The starting design is a helical minibinder of 66 residues that sits against an SRPBCC family protein from Actinomycetota, with its fourth helix at the heart of the interface.

Target sequence: MSRITVSIELNASPARVWEIVEPVERHIDWMADAVAIRFHSDQTRGVGTSFDCDTKVGPIKLTDKMEITHWIPGEAMGVKHSGIVTGTGVFTLSPLDSGNRTQFTWSEKLTFPWWLGGPIGEVIGGGIVLKAIWRRNLKKLKALVEAAPK

Starting binder: PPTLYEILEPIGKDEAWMERNLADVIEDLKDHEDDLKTFKSAVEKMSLEARMGIAFLYAMFSKKNQ

Backbone model:
Amino acid sequence: MSRITVSIELNASPARVWEIVEPVERHIDWMADAVAIRFHSDQTRGVGTSFDCDTKVGPIKLTDKMEITHWIPGEAMGVKHSGIVTGTGVFTLSPLDSGNRTQFTWSEKLTFPWWLGGPIGEVIGGGIVLKAIWRRNLKKLKALVEAAPK
Amino acid sequence: PPTLYEILEPIGKDEAWMERNLADVIEDLKDHEDDLKTFKSAVEKMSLEARMGIAFLYAMFSKKNQ
């Protein structure tokens, strides 16, 4: 099981950041691991929201099953997912500069299939590669947050 | 769960594709020197199959630019 934690400072309040990240269907705009999102019901927000998330790697198409496990407006959102890789993730919003800025933190726990090369592959894959990807995701989120109209 | 071979069948064992994805990881790590050194050292010691798995992991979790 691999664990990663990455963070970035955003030049917007936690409430403003929450407005941008709350729409689950818009997560594909800054998360690198999704091409399409299909909700399983009319529920699109809050704990128990369930959806398919498509990923495409060249000609290879994969679908993960996702469920929201944590939903605290302005503070946190958590998810569990299953597919080729299974795991849980939570992001949190912590106030900085008297609430004028935000520390956005993503934490994730993942279980990889055997073909990733065992414990060494998990450290490299989860500890380095996924961390690098999530740093890039967070940079993209920062650009979206700081470009958004007030 | 599907094997790595089954997942990669449409691409084959394309070493050029693998090398492109590993190079992209290196670029993403350019500002994180300790991680970069560890990654380069470890990849040189990994089997071809393990390197393909790392490249696939990166490609699977990376968003293509629009």
């Amino acid at each position: 099981m691999s664990r990663i934690t990455v963070s970035i400072e955003l030049n917007a309040s936690p409430a403003r950041v929450w407005e941008i990240v709350e729409p689950v269907e818009r997560h594909i705009d800054w998360m690198a691991d999704a091409v399409a999102i299909r909700f399983h019901s009319d529920q699109t927000r809050g704990v128990g929201t369930s959806f398919d998330c498509d990923t495409k790697v060249g000609p290879i198409k994969l679908t993960d099953k996702m469920e929201i496990t944590h939903w605290i407006p302005g503070e946190a959102m958590g998810v569990k997912h299953s597919g080729i890789v299974t795991g849980t993730g939570v992001f949190t919003l912590s106030p900085l500069d008297s609430g004028n800025r935000t520390q956005f933190t993503w934490s994730e726990k993942l279980t990889f299939p055997w073909w990733l090369g065992g414990p060494i592959g998990e450290v490299i894959g989860g500890g380095i590669v996924l961390k690098a990807i999530w740093r890039r995701n967070l940079k993209k989120l920062k650009a979206l947050v700081e470009a958004a109209p007030k | 769960p599907p094997t790595l071979y089954e997942i990669l069948e449409p691409i084959g064992k394309d070493e050029a594709w693998m090398e492109r994805n590993l190079a992209d990881v290196i670029e993403d790590l350019k500002d994180h020197e300790d991680d970069l050194k560890t990654f380069k050292s470890a990849v040189e010691k990994m089997s071809l199959e393990a390197r393909m798995g790392i490249a696939f992991l990166y490609a699977m979790f990376s968003k293509k630019n629009q």

That helix presents Ile54, Phe56, Leu57, Tyr58, Met60 and Phe61 to a hydrophobic surface running from the target's strands to its helical residues Ile124, Val129 and Ile133. The binder's second and third helices cover more of the target helix, where binder Asp28 and Asp35 meet a basic edge formed by target Lys131, Arg135 and Arg136. All structures and binding effects here are computed rather than measured.

The first mutant, D28E with Y58L, brings a large predicted loss. In the baseline, both binder positions engage target Arg136, Asp28 by a salt bridge and Tyr58 by a hydrogen bond, and the tyrosine also rests on target Val129 and Ile133. The mutant cannot be placed reliably, but leucine's missing ring and hydroxyl are plausible causes.

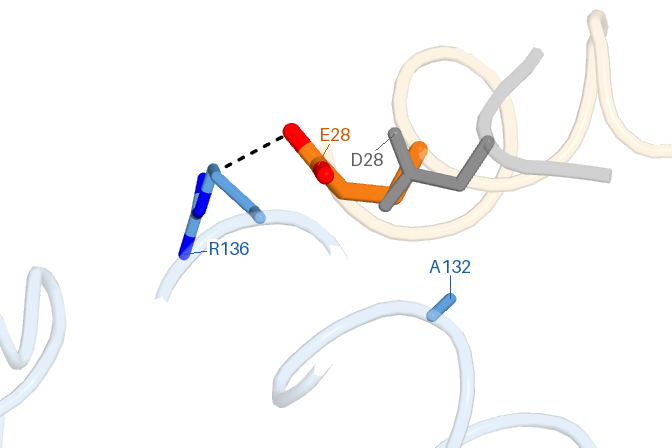
D28E beside target Ala132 and Arg136, with the old side chain gray, the new one orange and target residues blue. Here and below, any dashes link polar atoms that lie close in one sampled model; the discussion ignores those that don't recur across predictions.

With D35E and A50Q, predicted affinity rises. Binder Glu35 keeps the salt bridges to target Lys131 and Arg135 while giving up contact with Ile128, and binder Gln50 settles against target Gly117, which alanine only grazed. Extra reach may help at either site, and both swaps enter the baseline.

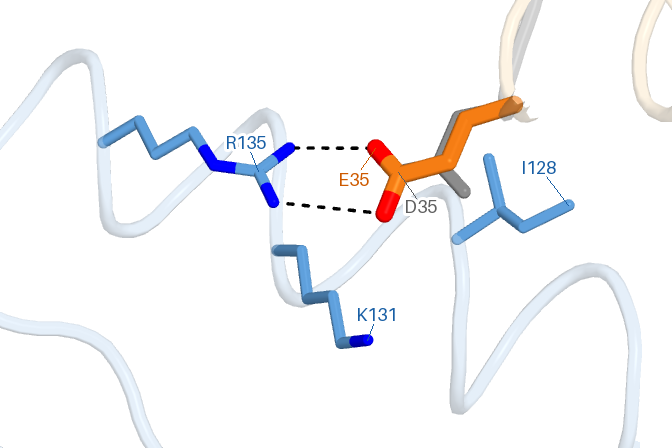
D35E with target Ile128, Lys131 and Arg135.

K13L with K64Q is predicted to strengthen binding. Binder Lys13 had no stable partner, whereas leucine meets target Val57 and Pro59, and binder Trp17 now reaches Val57 too. Position 64 only skims the target before and after. The enlarged hydrophobic patch seems the likelier explanation, and the pair is carried forward.

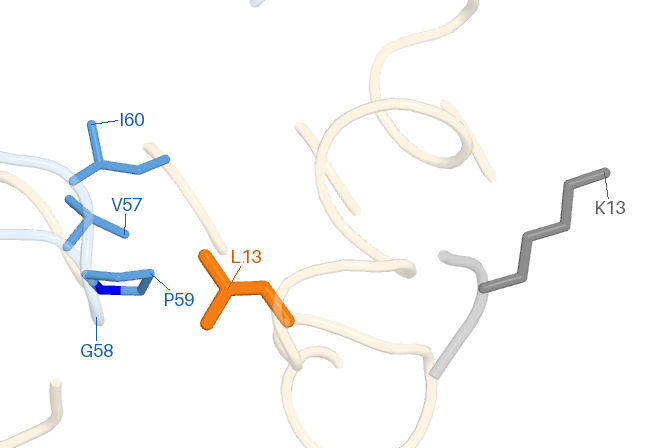
K13L near target Val57, Pro59 and Ile60, with the old binder overlaid on the new pose.

Predicted affinity falls sharply with L29Y and I54W. In the baseline, binder Leu29 fits against target Ile128 and Ala132, and binder Ile54 against target Gly121. Such small target residues let helices approach closely, so the aromatics may lack room, although there is no dependable model of the mutant complex to show it.

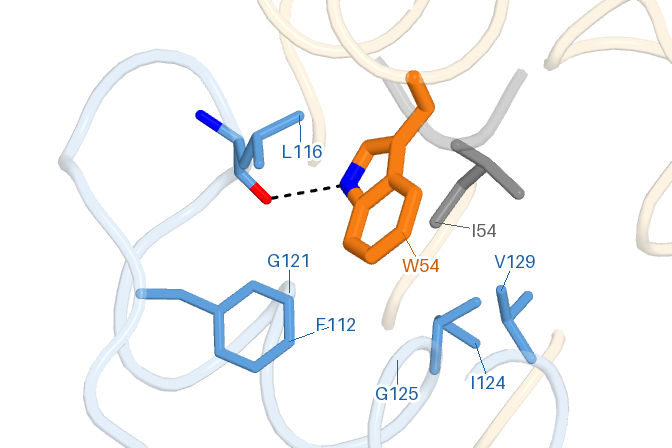
I54W among target Phe112, Leu116, Gly121, Ile124 and Gly125.

H32Q with M46I leaves predicted binding essentially unchanged. Binder Gln32 leans on target Arg135 as histidine did, and position 46 trades target Ile124 for Ile120. Elsewhere, binder Ile54 loses target Gly121 and binder Lys63 loses a hydrogen bond to the target backbone, at no apparent net cost. Neither swap is kept.

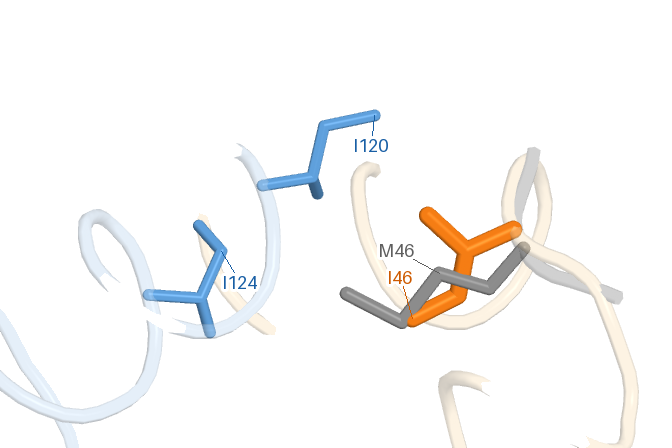
M46I beside target Ile120 and Ile124.

The pair S62F and Q64W is predicted to be harmful. Both new rings find the target, Phe62 at Ala32 and Arg136, and Trp64 at Ala32 and Lys140. However, the hydrogen bond from binder Ser62 to target Arg136 is gone, and added bulk on this polar edge may be poor compensation.

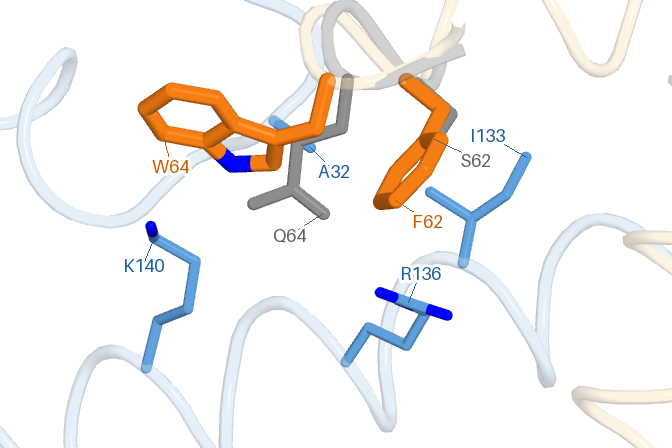
S62F and Q64W with target Ala32, Ile133, Arg136 and Lys140.

Combining A42I and A59G gives a steep predicted loss. The binder's alanines sit against target Ile124 and Val57, respectively, and the mutant's placement is uncertain. Isoleucine could crowd the first contact, while glycine removes the methyl group from the second and could loosen the fourth helix.

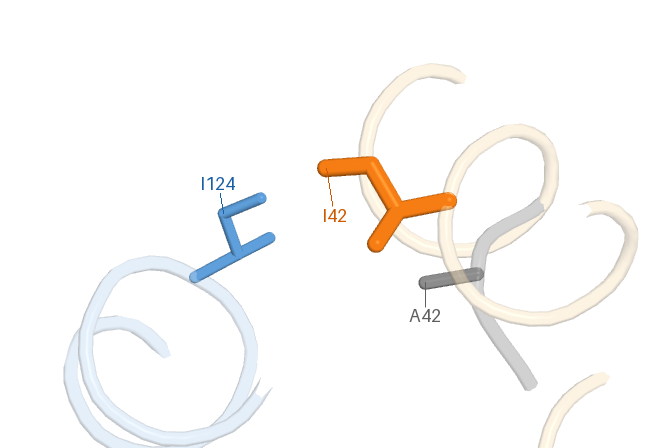
A42I next to target Ile124.

M46I, now with G53Y, is predicted to weaken binding. Where glycine made only glancing contact, binder Tyr53 lies along target Leu116, Gly117 and Gly121 and hydrogen-bonds to the Leu116 backbone. Yet binder Leu4, Ile54 and Phe56 lose target Trp115, Gly121 and Ile60, respectively. M46I again shifts contact to target Ile120 and was tolerated earlier, so the tyrosine is the likelier culprit, perhaps acting as a wedge.

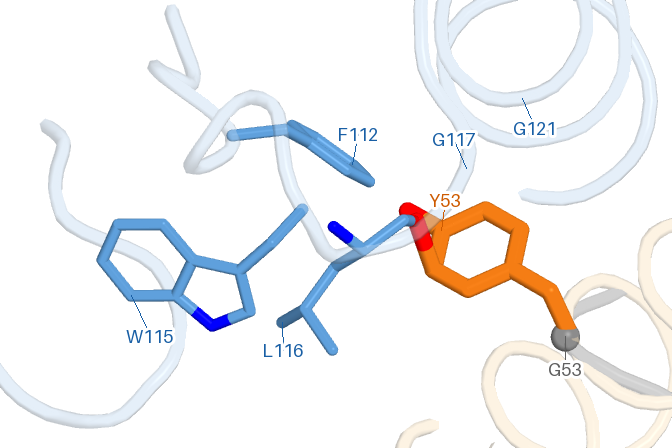
G53Y with target Trp115, Leu116, Gly117 and Gly121.

For F39E with M46Q, the predicted loss is severe. Binder Phe39 normally covers target Ile124, Ile128 and Val129, with binder Met46 also on Ile124. No reliable arrangement emerges for the mutant, probably because a carboxylate and an amide are costly to bury against aliphatic side chains.

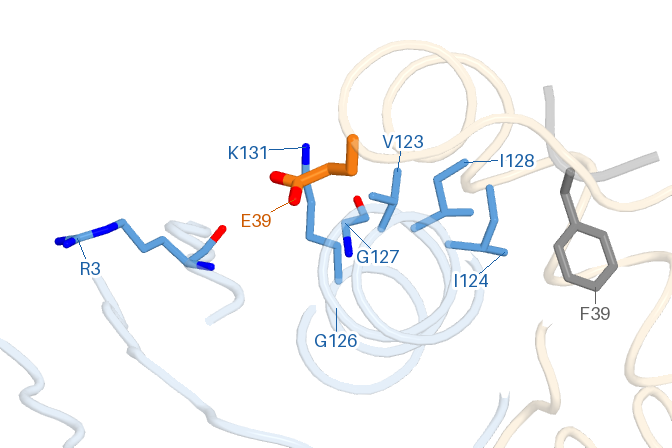
F39E near target Ile124, Ile128 and Lys131, with the mutant overlaid on the baseline pose.

G53S and F56M together are predicted to weaken binding greatly. Binder Phe56 spans target Val57, Ile60 and Leu62 on the strands and Trp115 and Leu116 in a loop, which binder Gly53 also approaches. Flexible methionine may fill that space less well than a ring, and serine may crowd the loop, but the mutant complex is too uncertain to tell.

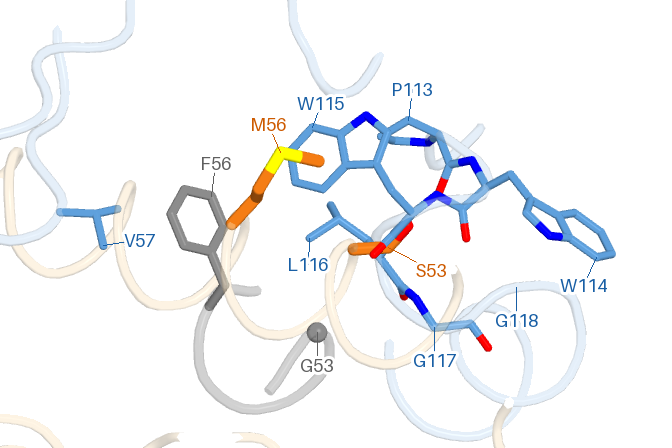
F56M and G53S near target Val57, Trp115, Leu116 and Gly117, with the mutant overlaid on the baseline pose.

Predicted affinity falls with D28V and H32D. Binder Asp32 gains a salt bridge to target Arg135, while binder Val28 touches target Ala132 and Arg136 but cannot pair with the arginine's charge. The new bridge apparently does not make up for the old one, suggesting that the acid's location matters.

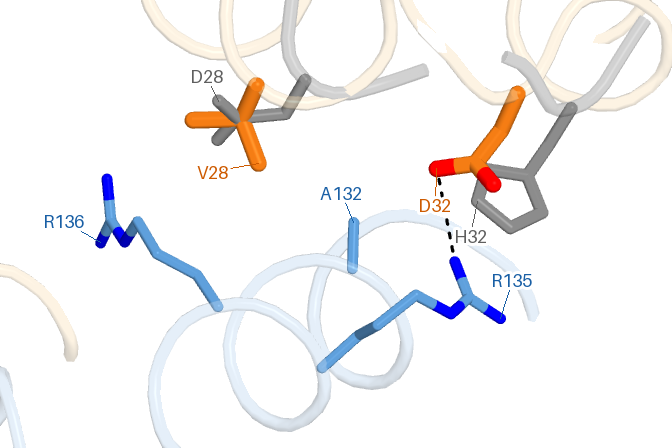
D28V and H32D facing target Ala132, Arg135 and Arg136.

F56M paired with S62W produces a large predicted loss. The swaps remove the binder ring that links the target's strands and loop, along with the hydroxyl that bonds to target Arg136, and leave no trustworthy pose. Each position has now been changed in two unfavorable mutants, though never alone.

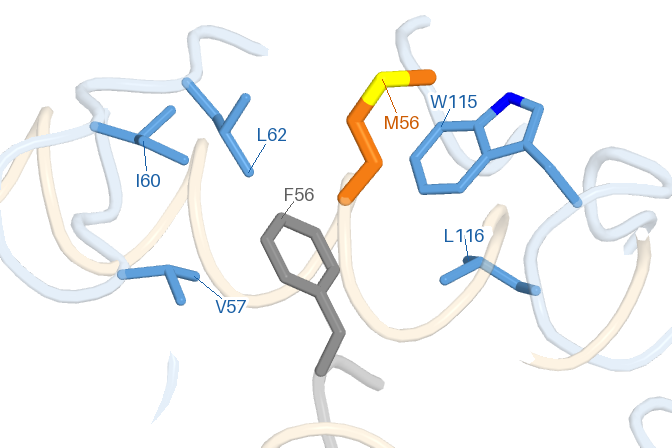
F56M among target Val57, Ile60, Leu62, Trp115 and Leu116, with the mutant overlaid on the baseline pose.

I54V with N65R is predicted to be very harmful. Binder Val54 lacks isoleucine's contact with target Gly121, and position 65 has no lasting partner either way. The whole binder shifts, with its Leu13, Phe39 and Phe56 losing target Val57, Val129 and Leu62, respectively. Isoleucine may help seat the helix, although an effect of the added charge cannot be excluded.

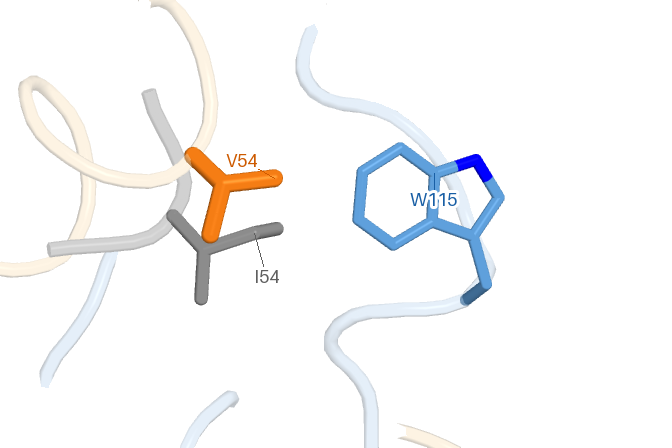
I54V and target Trp115, with the old binder overlaid on the new pose.

A predicted loss follows from L8R and F61Q. Binder Gln61 keeps target Leu130 and Ile133 but gives up Asp33 and Val85, and a polar amide probably suits this largely hydrophobic site less well. Binder Arg8 finds no regular partner where leucine brushed target Ile60. Binder Leu13 and Ile54 also lose contacts, though binder Thr3 picks up target Trp114.

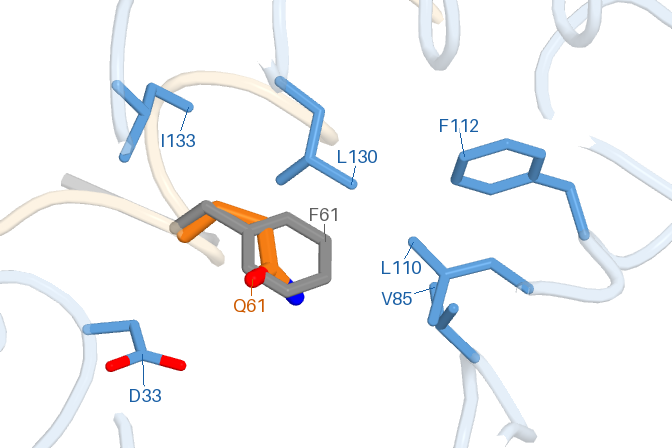
F61Q with target Asp33, Val85, Leu130 and Ile133.

With H32N and Q50E, predicted affinity falls a long way. In the baseline, binder His32 rests against target Arg135, and binder Gln50 only lightly meets target Gly117 and Ile120. The mutant has no convincing docked position, and these modest contacts do not explain so large an effect.

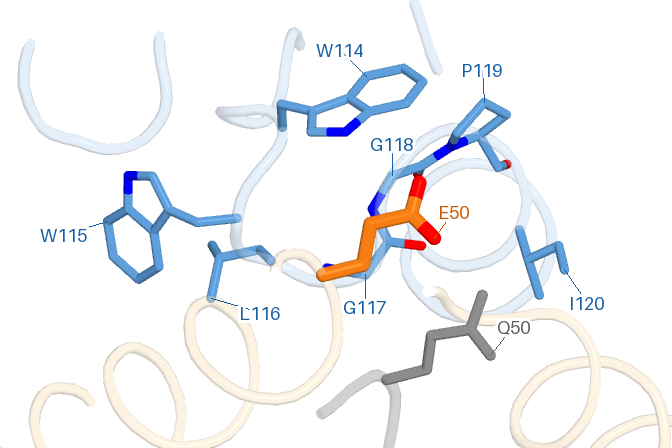
Q50E by the target segment from Trp114 to Ile120, with the mutant overlaid on the baseline pose.

L29M and Y58V are predicted to weaken binding drastically. Methionine changes the shape offered to target Ile128 and Ala132, while valine has neither tyrosine's reach across target Val129 and Ile133 nor its hydroxyl for Arg136. The complex cannot be modelled with confidence, as also happened with Y58L, which casts suspicion on losing binder Tyr58.

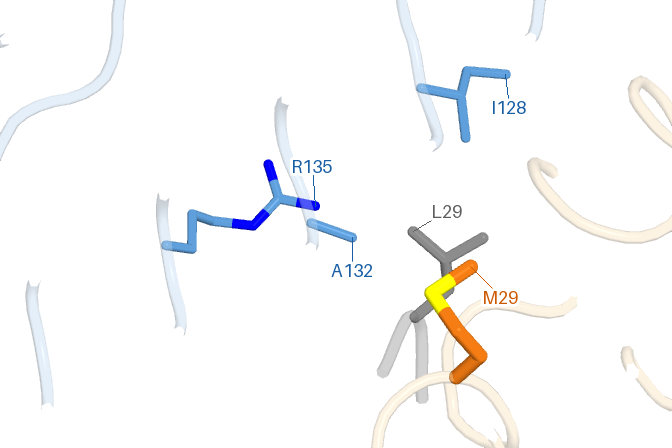
L29M beside target Ile128, Ala132 and Arg135, with the mutant overlaid on the baseline pose.

L57I with Q64K yields a predicted gain. Binder Ile57 retains target Phe112 and Gly125 and adds Leu116 and Gly121. Nearby, binder Phe61 gains target Phe112, while binder Phe56 releases target Trp115. The restored binder Lys64 puts a positive charge near target Arg136, so a better fit at position 57 is the more plausible source of the gain. Both swaps are kept.

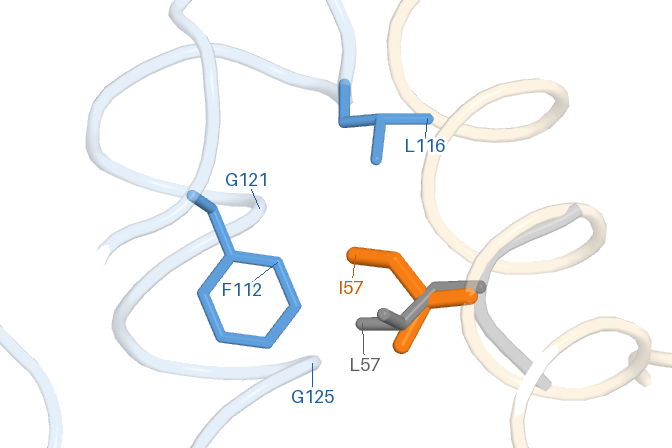
L57I against target Phe112, Leu116, Gly121 and Gly125.

This mutant is the best of the series, with a large predicted gain over the start, from which it differs by K13L, D35E, A50Q and L57I.

Final binder: PPTLYEILEPIGLDEAWMERNLADVIEDLKDHEDELKTFKSAVEKMSLEQRMGIAFIYAMFSKKNQ

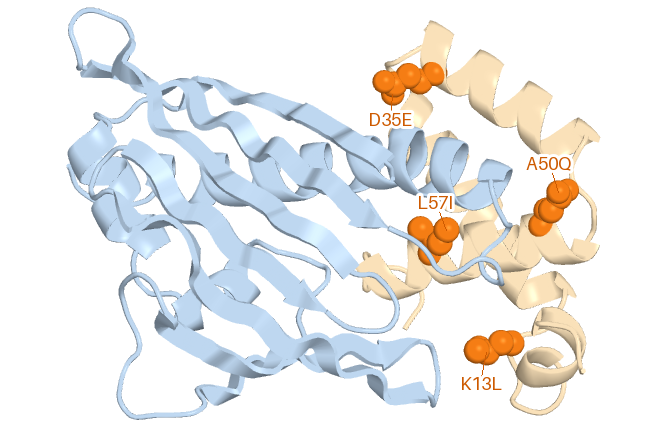
The final complex, with the target pale blue, the binder pale orange and side chains that differ from the start as orange spheres.

The predictions favor a closely fitted hydrophobic face on the binder's fourth helix: isoleucines at 54 and 57, aromatic rings at 56, 58 and 61, and Met60 against the target's strands. Binder Leu29 and Phe39 extend that face along the target helix, Leu13 extends it toward target Val57 and Pro59, and a neutral glutamine at binder position 50 borders it. At the basic edge, the preferred binder groups are acids at 28 and 35, with the hydroxyls of Tyr58 and Ser62 directed at target Arg136.

Since the swaps came in pairs, individual preferences remain inferences. On the binder, the predictions argue against extra bulk at 29, 42, 53, 54 and 62, against trimming 54, 58 or 59, and against polar replacements for Phe39 or Phe61. They favor modest extensions that preserve the hydrophobic core and the salt bridges beside it.